A Minibinder Against a Bacillota Helix-Turn-Helix Domain

The surface covered by the binder was a short helical stretch of a helix-turn-helix domain protein from Bacillota, together with nearby loops. It offered aromatic and aliphatic side chains for packing, polar groups for hydrogen bonding, and several positive charges.

Target sequence: MPKKSVRQMFRKYPDVVTIPQVCEMLGVSRNYAYLLVKQGKLIRLDLGRIVRVTKSSVIELKEKSLQKSENSPV

Starting binder, 93 residues: SRYDRLRKRAKKLIKKAVKKGSKKLKKKAKEYIKNPNDLSDEQSLNLYLGIALEGDEESEEFSLATILDFLADFSDEEAEKLFDKAEEEAEKQ

Predicted structure:
């Protein structure tokens, strides 16, 4: 069975993503996506005028979420 | 430019909110952080404005960038109405 990775799931997305794209990738609301950035769970590029996020930080967060779910004792 | 006009208005709003230090706005923002889904546009703007009330420069800059990113797709009329409502909320104790 081939392993499906989060990185492969998002290969069509650019390396720098918009907040609407974060919402698509994580299945979260816009407000929640901004809060993830504020909390440092997503890495914002230092572009000054806009909110743009590294795809790698989105992938990492999704991987951590899936790992936590798999290890949950419930 | 439209961006520059929105930026000036948003900076003025943030400075006013920080100066006033509204307890009601802080309380609303804490509530919205816990339940950020299904907020109206007005409530969402209050959430982002409330982030600036943390008082540090980074929080104020993020609040500004987020407000501008949020409002980018609104018409000038819609953005002005949202700014007016947020300013009204920021003036409350």
């Amino acid at each position: 069975m081939p392993k499906k990775s989060v990185r492969q799931m998002f290969r069509k997305y650019p390396d720098v993503v918009t907040i609407p794209q974060v919402c698509e990738m994580l299945g979260v609301s816009r407000n929640y996506a901004y809060l993830l950035v504020k909390q440092g769970k997503l890495i914002r590029l230092d572009l000054g005028r806009i909110v743009r996020v590294t795809k790698s930080s989105v992938i990492e967060l999704k991987e951590k979420s899936l790992q936590k779910s798999e290890n949950s004792p419930v | 430019s439209r961006y520059d006009r929105l930026r000036k208005r948003a900076k003025k709003l943030i400075k006013k909110a920080v100066k006033k230090g509204s307890k009601k706005l802080k309380k609303k923002a804490k509530e919205y952080i816990k339940n950020p889904n299904d907020l109206s546009d007005e409530q969402s703007l209050n959430l982002y404005l409330g982030i600036a009330l943390e008082g540090d420069e980074e929080s104020e800059e993020f609040s500004l960038a987020t407000i501008l990113d949020f409002l980018a797709d609104f018409s000038d009329e819609e953005a002005e109405k949202l700014f007016d409502k947020a300013e009204e909320e920021a003036e409350k104790q």

All structures and outcomes here were computed, so each effect on binding is a prediction, not a measurement.

At the outset, a binder loop and the third helix lay around the target's Asn31, the fourth helix covered its Tyr34, and acidic binder residues paired with its Lys38, Arg44 and Arg52. Each candidate was made from, and compared with, the best design so far, called the reference. All substitutions were in the binder.

1. Asn37, a loop residue hydrogen-bonded to the target's Ser29, was changed to Asp. The candidate was superior by the score and became the reference. Asp37 kept the hydrogen bond and also packed against Ser29. A carboxylate is a strong acceptor for a hydroxyl, and its charge may have suited this basic surface.

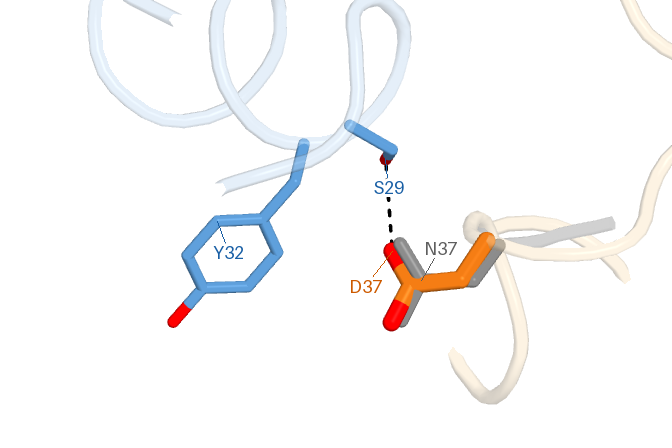
Asn37 to Asp beside the target's Ser29 and Tyr32, with the old side chain gray, the new one orange and target residues blue. In every panel, a dashed line is a polar contact in that particular model; the text follows the consensus of the predictions, so the two can differ.

2. The substitution Ile33 to Lys, in the second helix, replaced a side chain that rested against the target's Leu35. Predicted affinity was essentially unchanged, and the reference stood. Lys33 only grazed Leu35, and the binder's Tyr48 stopped packing on the target's Asn31, so neither packing contact appeared decisive.

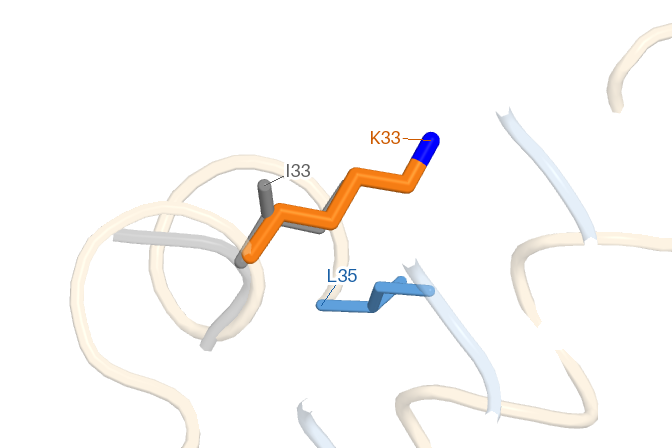
Ile33 to Lys, with the target's Leu35.

3. In the fourth helix, Thr66 lay against the target's Tyr34 and was changed to Tyr. Predicted affinity fell sharply. The new ring still packed on Tyr34 and hydrogen-bonded to the target backbone at Tyr34 and Lys38, but the binder's Asp69 lost its salt bridge to the target's Arg52. The bulkier residue probably disturbed the seating of the helix by more than its new bonds could repay.

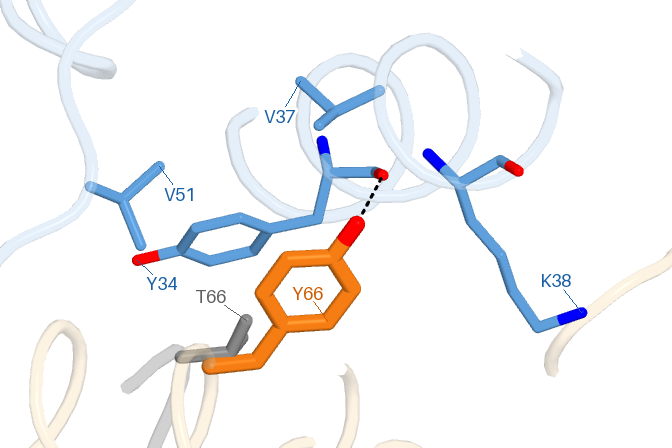
Thr66 to Tyr, with the target's Tyr34, Val37, Lys38 and Val51.

4. Pro36 to Met altered a loop residue that packed on the target's Asn31, Tyr32 and Leu35 and bonded through its backbone to Asn31. By the score, this candidate was far inferior. Met36 retained all those contacts; elsewhere, binder Asp4 gained a salt bridge to target Arg49, while binder Phe70 left target Arg30. The contacts did not readily explain so large a fall, though proline's rigidity may have held the loop in shape.

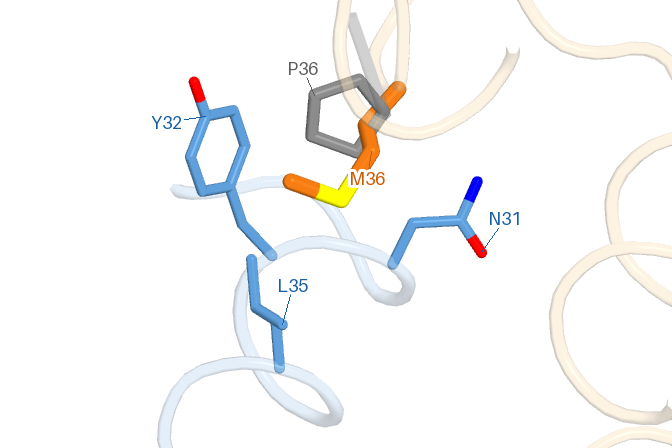
Pro36 to Met, with the target's Asn31, Tyr32 and Leu35.

5. Glu80, in the fifth helix and without a stable target contact, was shortened to Asp. The score scarcely moved, and the reference was retained. Asp80 preserved the charge and likewise stayed clear of the target.

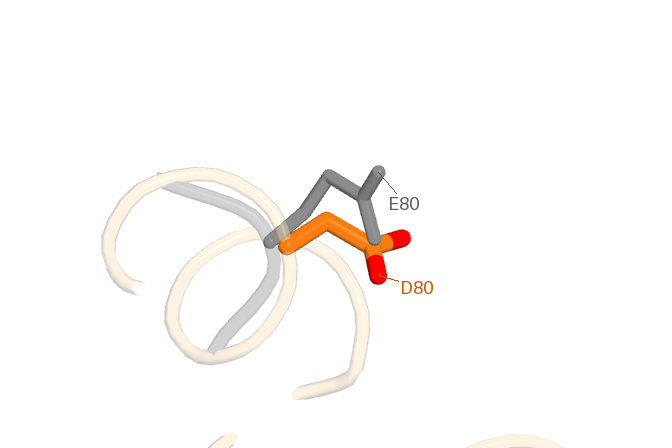
Glu80 to Asp, with no target residue near enough to draw.

6. Tyr48 of the third helix hydrogen-bonded to the target's Asn31 and packed on both Asn31 and Tyr34. When it was changed to Ser, predicted affinity fell. Ser48 hardly reached Tyr34, and the binder's Asp69 and Phe70 lost their respective links to the target's Arg52 and Arg30. New contacts, from binder Tyr3 and Asp4 to target Arg49 and from binder Phe62 to target Tyr34, did not compensate. Serine kept a hydroxyl but apparently lacked the reach to use it.

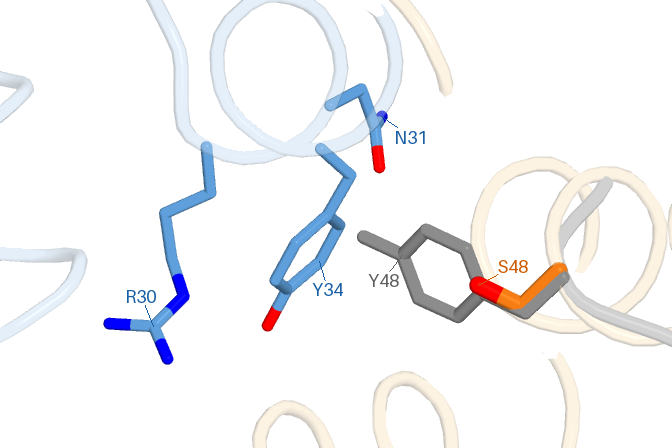
Tyr48 to Ser, with the target's Arg30, Asn31 and Tyr34.

7. Leu39 to Glu introduced a charge at a loop position that only brushed the target's Asn31. The candidate was markedly inferior by the score, and no reliable bound arrangement emerged. So faint a contact could hardly account for this; the leucine may instead have supported the binder's own loop.

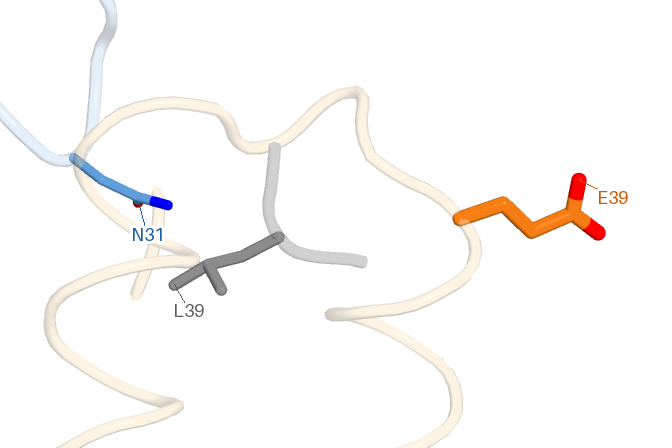
Leu39 to Glu near the target's Asn31, with the variant superimposed on the earlier design's pose.

8. Phe62, in the fourth helix, spanned the target's Val37, Lys38 and Arg44 and was changed to Leu. A steep fall in predicted affinity followed. Leu62 touched only Lys38, suggesting that hydrophobicity alone was insufficient and that the breadth of the ring was needed to cover this patch.

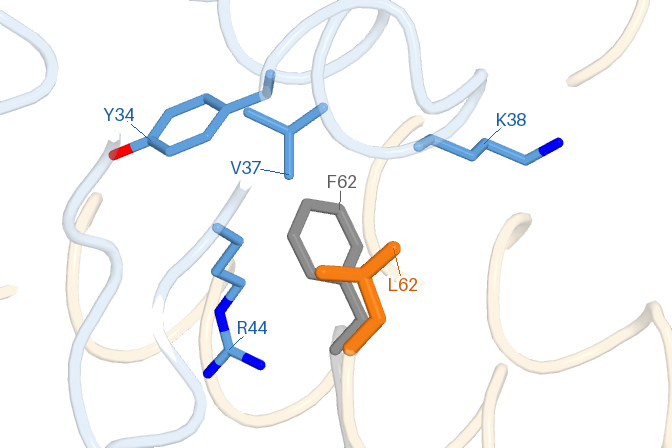
Phe62 to Leu, with the target's Tyr34, Val37, Lys38 and Arg44.

9. Three substitutions were combined: Tyr3 to Arg, Pro36 to Ala and Phe62 to Leu. On the target, Tyr3 of the first helix had touched Arg49; Pro36 had met Asn31, Tyr32 and Leu35; and Phe62 had covered Val37, Lys38 and Arg44. The combination was far inferior by the score and could not be placed on the target with confidence. Phe62 to Leu had been costly alone, but the shares of the other two could not be determined.

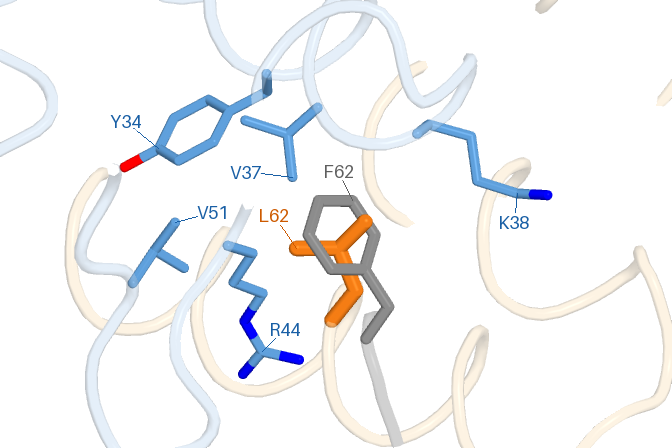
Phe62 to Leu, with the target's Tyr34, Val37, Lys38, Arg44 and Val51.

10. Tyr48, the partner of the target's Asn31 and Tyr34, was next changed to Leu. Predicted affinity dropped greatly. Leu48 packed on Tyr34, as binder Phe70 now did, but no longer engaged Asn31. Phe70 left the target's Arg30, and salt bridges from binder Glu54 and Asp69 to target Lys38 and Arg52 disappeared. Together with the serine result, this suggested that the position needed both a ring and a far-reaching hydroxyl.

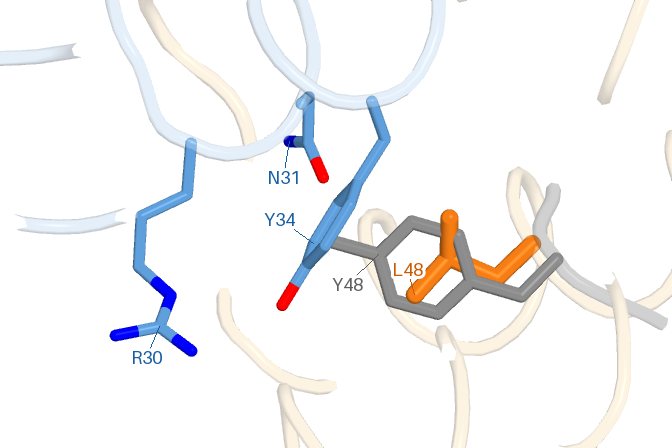
Tyr48 to Leu, with the target's Arg30, Asn31 and Tyr34.

11. Phe70 to Ile exchanged a fourth-helix ring, which lay on the target's Arg30, for a branched aliphatic group. Predicted affinity rose, and this candidate became the reference. Ile70 packed on both Arg30 and the target's Tyr34. From the binder, Asp41 now formed a salt bridge with Arg30, Ser44 hydrogen-bonded to it, and Phe62 reached Tyr34. The smaller side chain plausibly gave the arginine room to meet polar partners.

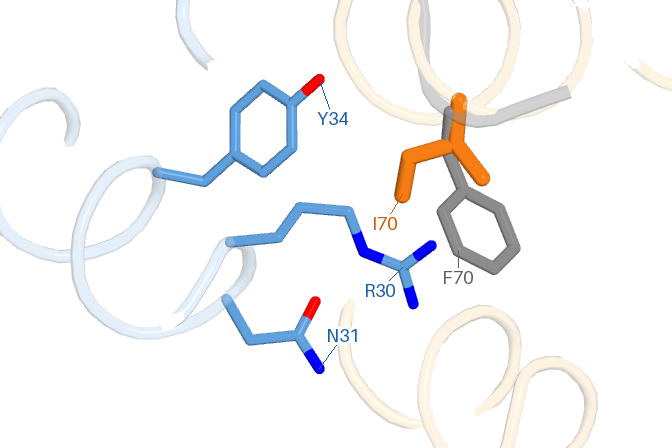
Phe70 to Ile, with the target's Arg30, Asn31 and Tyr34.

12. Tyr48 to Leu was tested on the new reference, where the tyrosine still engaged the target's Asn31 and Tyr34. The candidate proved much inferior by the score, and its position on the target was uncertain. The improved contacts around Ile70 evidently could not substitute for the tyrosine.

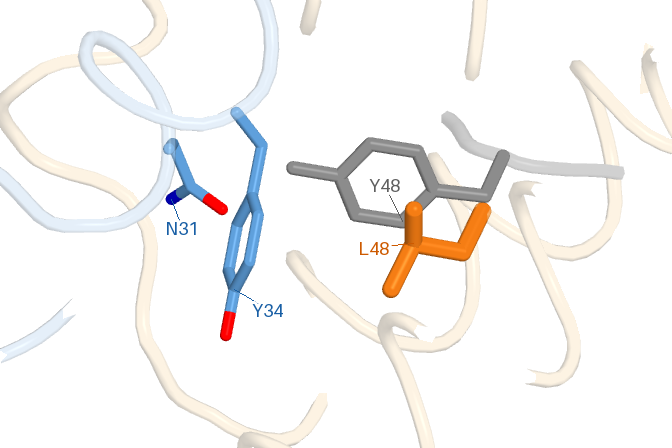
Tyr48 to Leu, with the target's Asn31 and Tyr34.

13. This candidate carried Asp4 to Glu, Ile70 to Phe and Ala72 to Arg. Asp4 had skimmed the target's Arg49, Ile70 had packed on its Arg30 and Tyr34, and Ala72, in the fourth helix, had no lasting contact. Predicted affinity declined. Glu4 made no stable contact, Arg72 lay near the target's like-charged Arg52, and Phe70 touched only Arg30. Binder Ser44 lost its bond to Arg30, and binder Phe62 traded target Tyr34 for Arg44. Reversal of the earlier gain at position 70 was a likely contributor, although it was not isolated here.

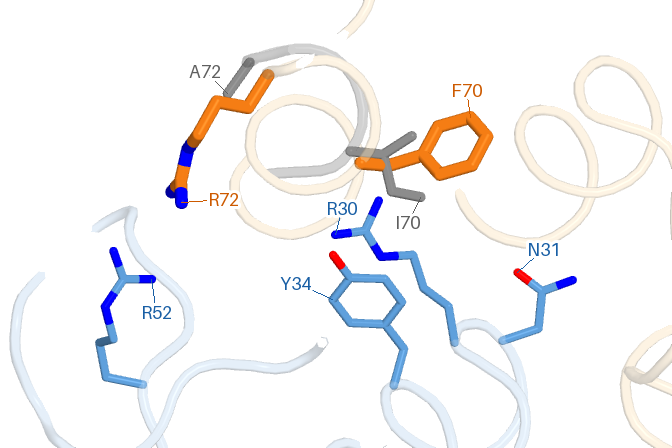
Ile70 to Phe and Ala72 to Arg, with the target's Arg30, Asn31, Tyr34 and Arg52.

14. Leu39 to Phe, Tyr48 to Gln and Glu61 to Ala were made together. Leu39 had lightly touched the target's Asn31, Tyr48 had held its Asn31 and Tyr34, and Glu61, in the fourth helix, by now had no persistent partner on the target. Predicted affinity fell heavily, and no dependable model of the complex resulted. Positions 39 and 48 had each been sensitive before, so no single substitution could be blamed.

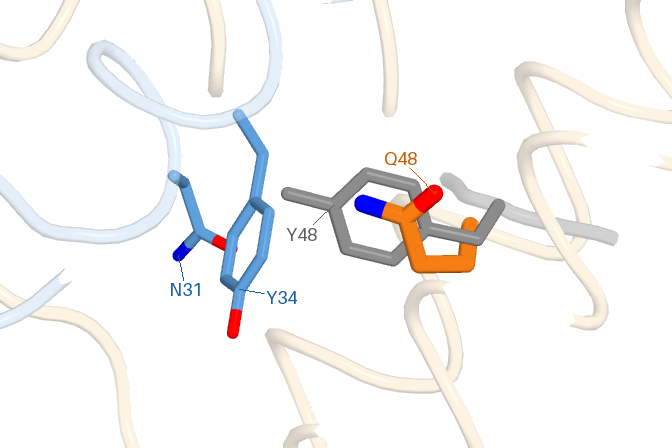
Tyr48 to Gln, with the target's Asn31 and Tyr34.

15. Ala72, which made no regular target contact, was changed to Arg alone. The candidate was about level with the reference and was not adopted. Arg72 approached the target's Arg52, but any repulsion seemed small, perhaps because both long side chains could turn toward solvent.

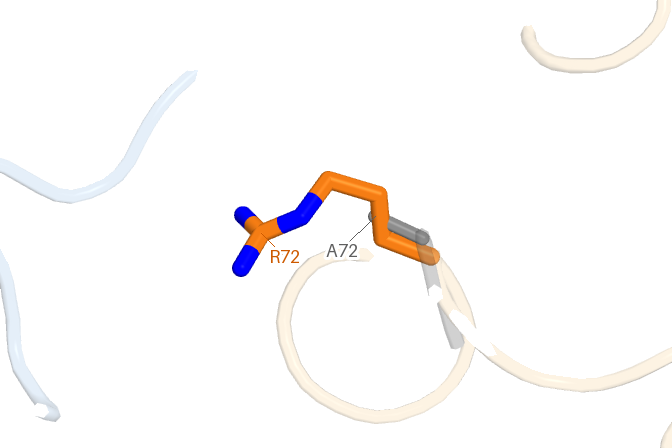
Ala72 to Arg, with no target residue close enough to be shown.

16. Glu80 to Asp was repeated on the current reference, where Glu80 still lay outside the interface. Predicted affinity held steady, and the substitution was set aside. Asp80 again found no target partner.

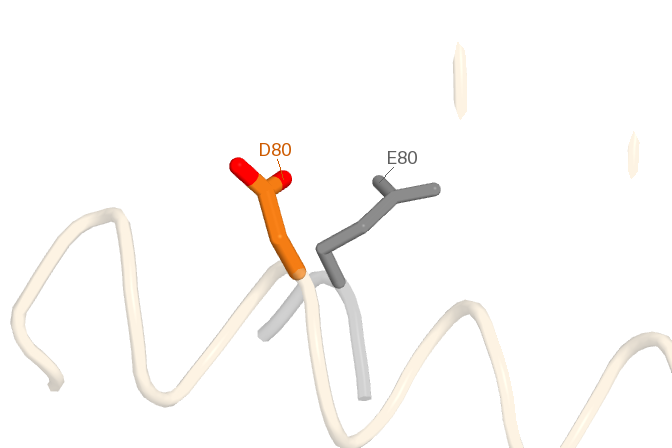
Glu80 to Asp, with no target residue within drawing range.

17. Asp69, in the fourth helix, hydrogen-bonded to the target's Tyr34 and packed on Tyr34 and Val51. Its substitution by Trp gave a candidate far inferior by the score, with no trustworthy binding geometry. The indole probably crowded the site while removing a carboxylate suited to the tyrosine hydroxyl and nearby arginines.

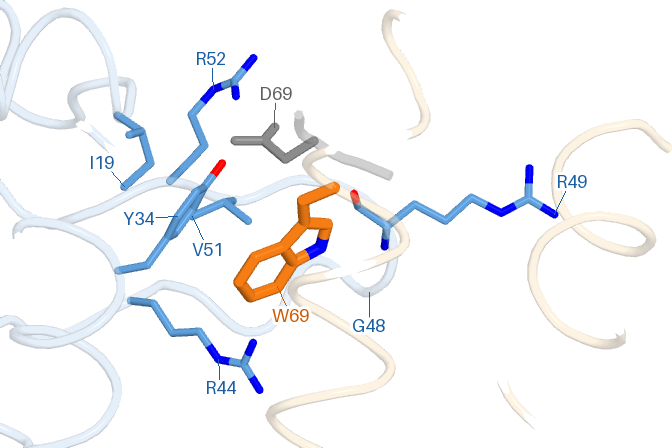
Asp69 to Trp, with the target's Ile19, Tyr34, Arg44, Gly48, Arg49, Val51 and Arg52.

18. Arg7 to Ala and Lys11 to Glu, both in the first helix, were combined with Ala72 to Arg. None of the old residues had a sustained target contact. Predicted affinity rose, and all three substitutions entered the reference. Glu11 packed against the target's Arg49 and formed a salt bridge with it, while Ala7 just touched it. The binder's Leu64, Ala65 and Leu68 also closed around Arg49 as Tyr3 released it. Arg72 again sat near the target's Arg52. Since it had been neutral alone, the gain probably came from the first-helix pair, which removed two positive charges and supplied a negative one; their separate effects were not tested.

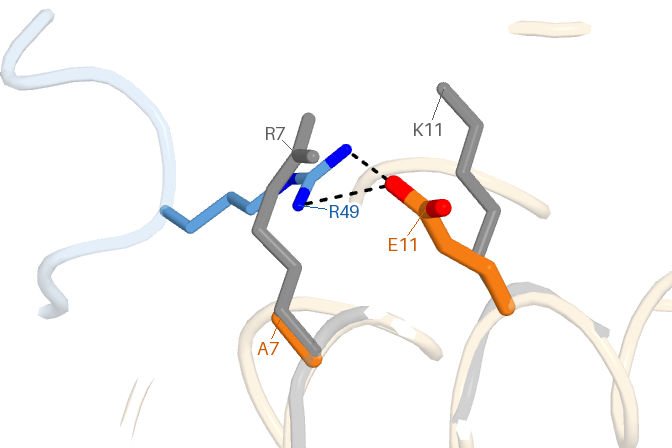
Lys11 to Glu and Arg7 to Ala, with the target's Arg49.

That candidate was the best overall, far superior to the starting design by the score and with a confidently modeled interface. It carried Arg7 to Ala, Lys11 to Glu, Asn37 to Asp, Phe70 to Ile and Ala72 to Arg.

Final binder: SRYDRLAKRAEKLIKKAVKKGSKKLKKKAKEYIKNPDDLSDEQSLNLYLGIALEGDEESEEFSLATILDILRDFSDEEAEKLFDKAEEEAEKQ

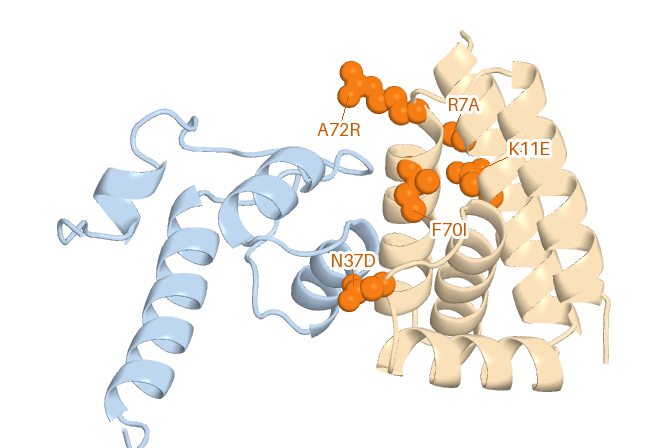
The whole final complex, with the target pale blue, the binder pale orange and the side chains that differed from the start as orange spheres.

The predictions favored a binder that fitted closely around the target's Asn31 and Tyr34. On the binder, this meant an aromatic ring with a hydroxyl at Tyr48, a rigid Pro36, a broad ring at Phe62, compact residues at Thr66 and Asp69, and Ile rather than Phe at position 70. Around that core they favored acidic partners: binder Asp37 for target Ser29, Asp41 for Arg30, Glu54 for Lys38, and Glu11, flanked by nonpolar side chains, for Arg49, although Asp41 and Glu54 were never varied. Binder positions 33, 72 and 80 tolerated the single substitutions tried. The changes to avoid were large aromatics at binder positions 66 and 69, a negative charge in place of Leu39, and the loss of Pro36, Tyr48 or Phe62.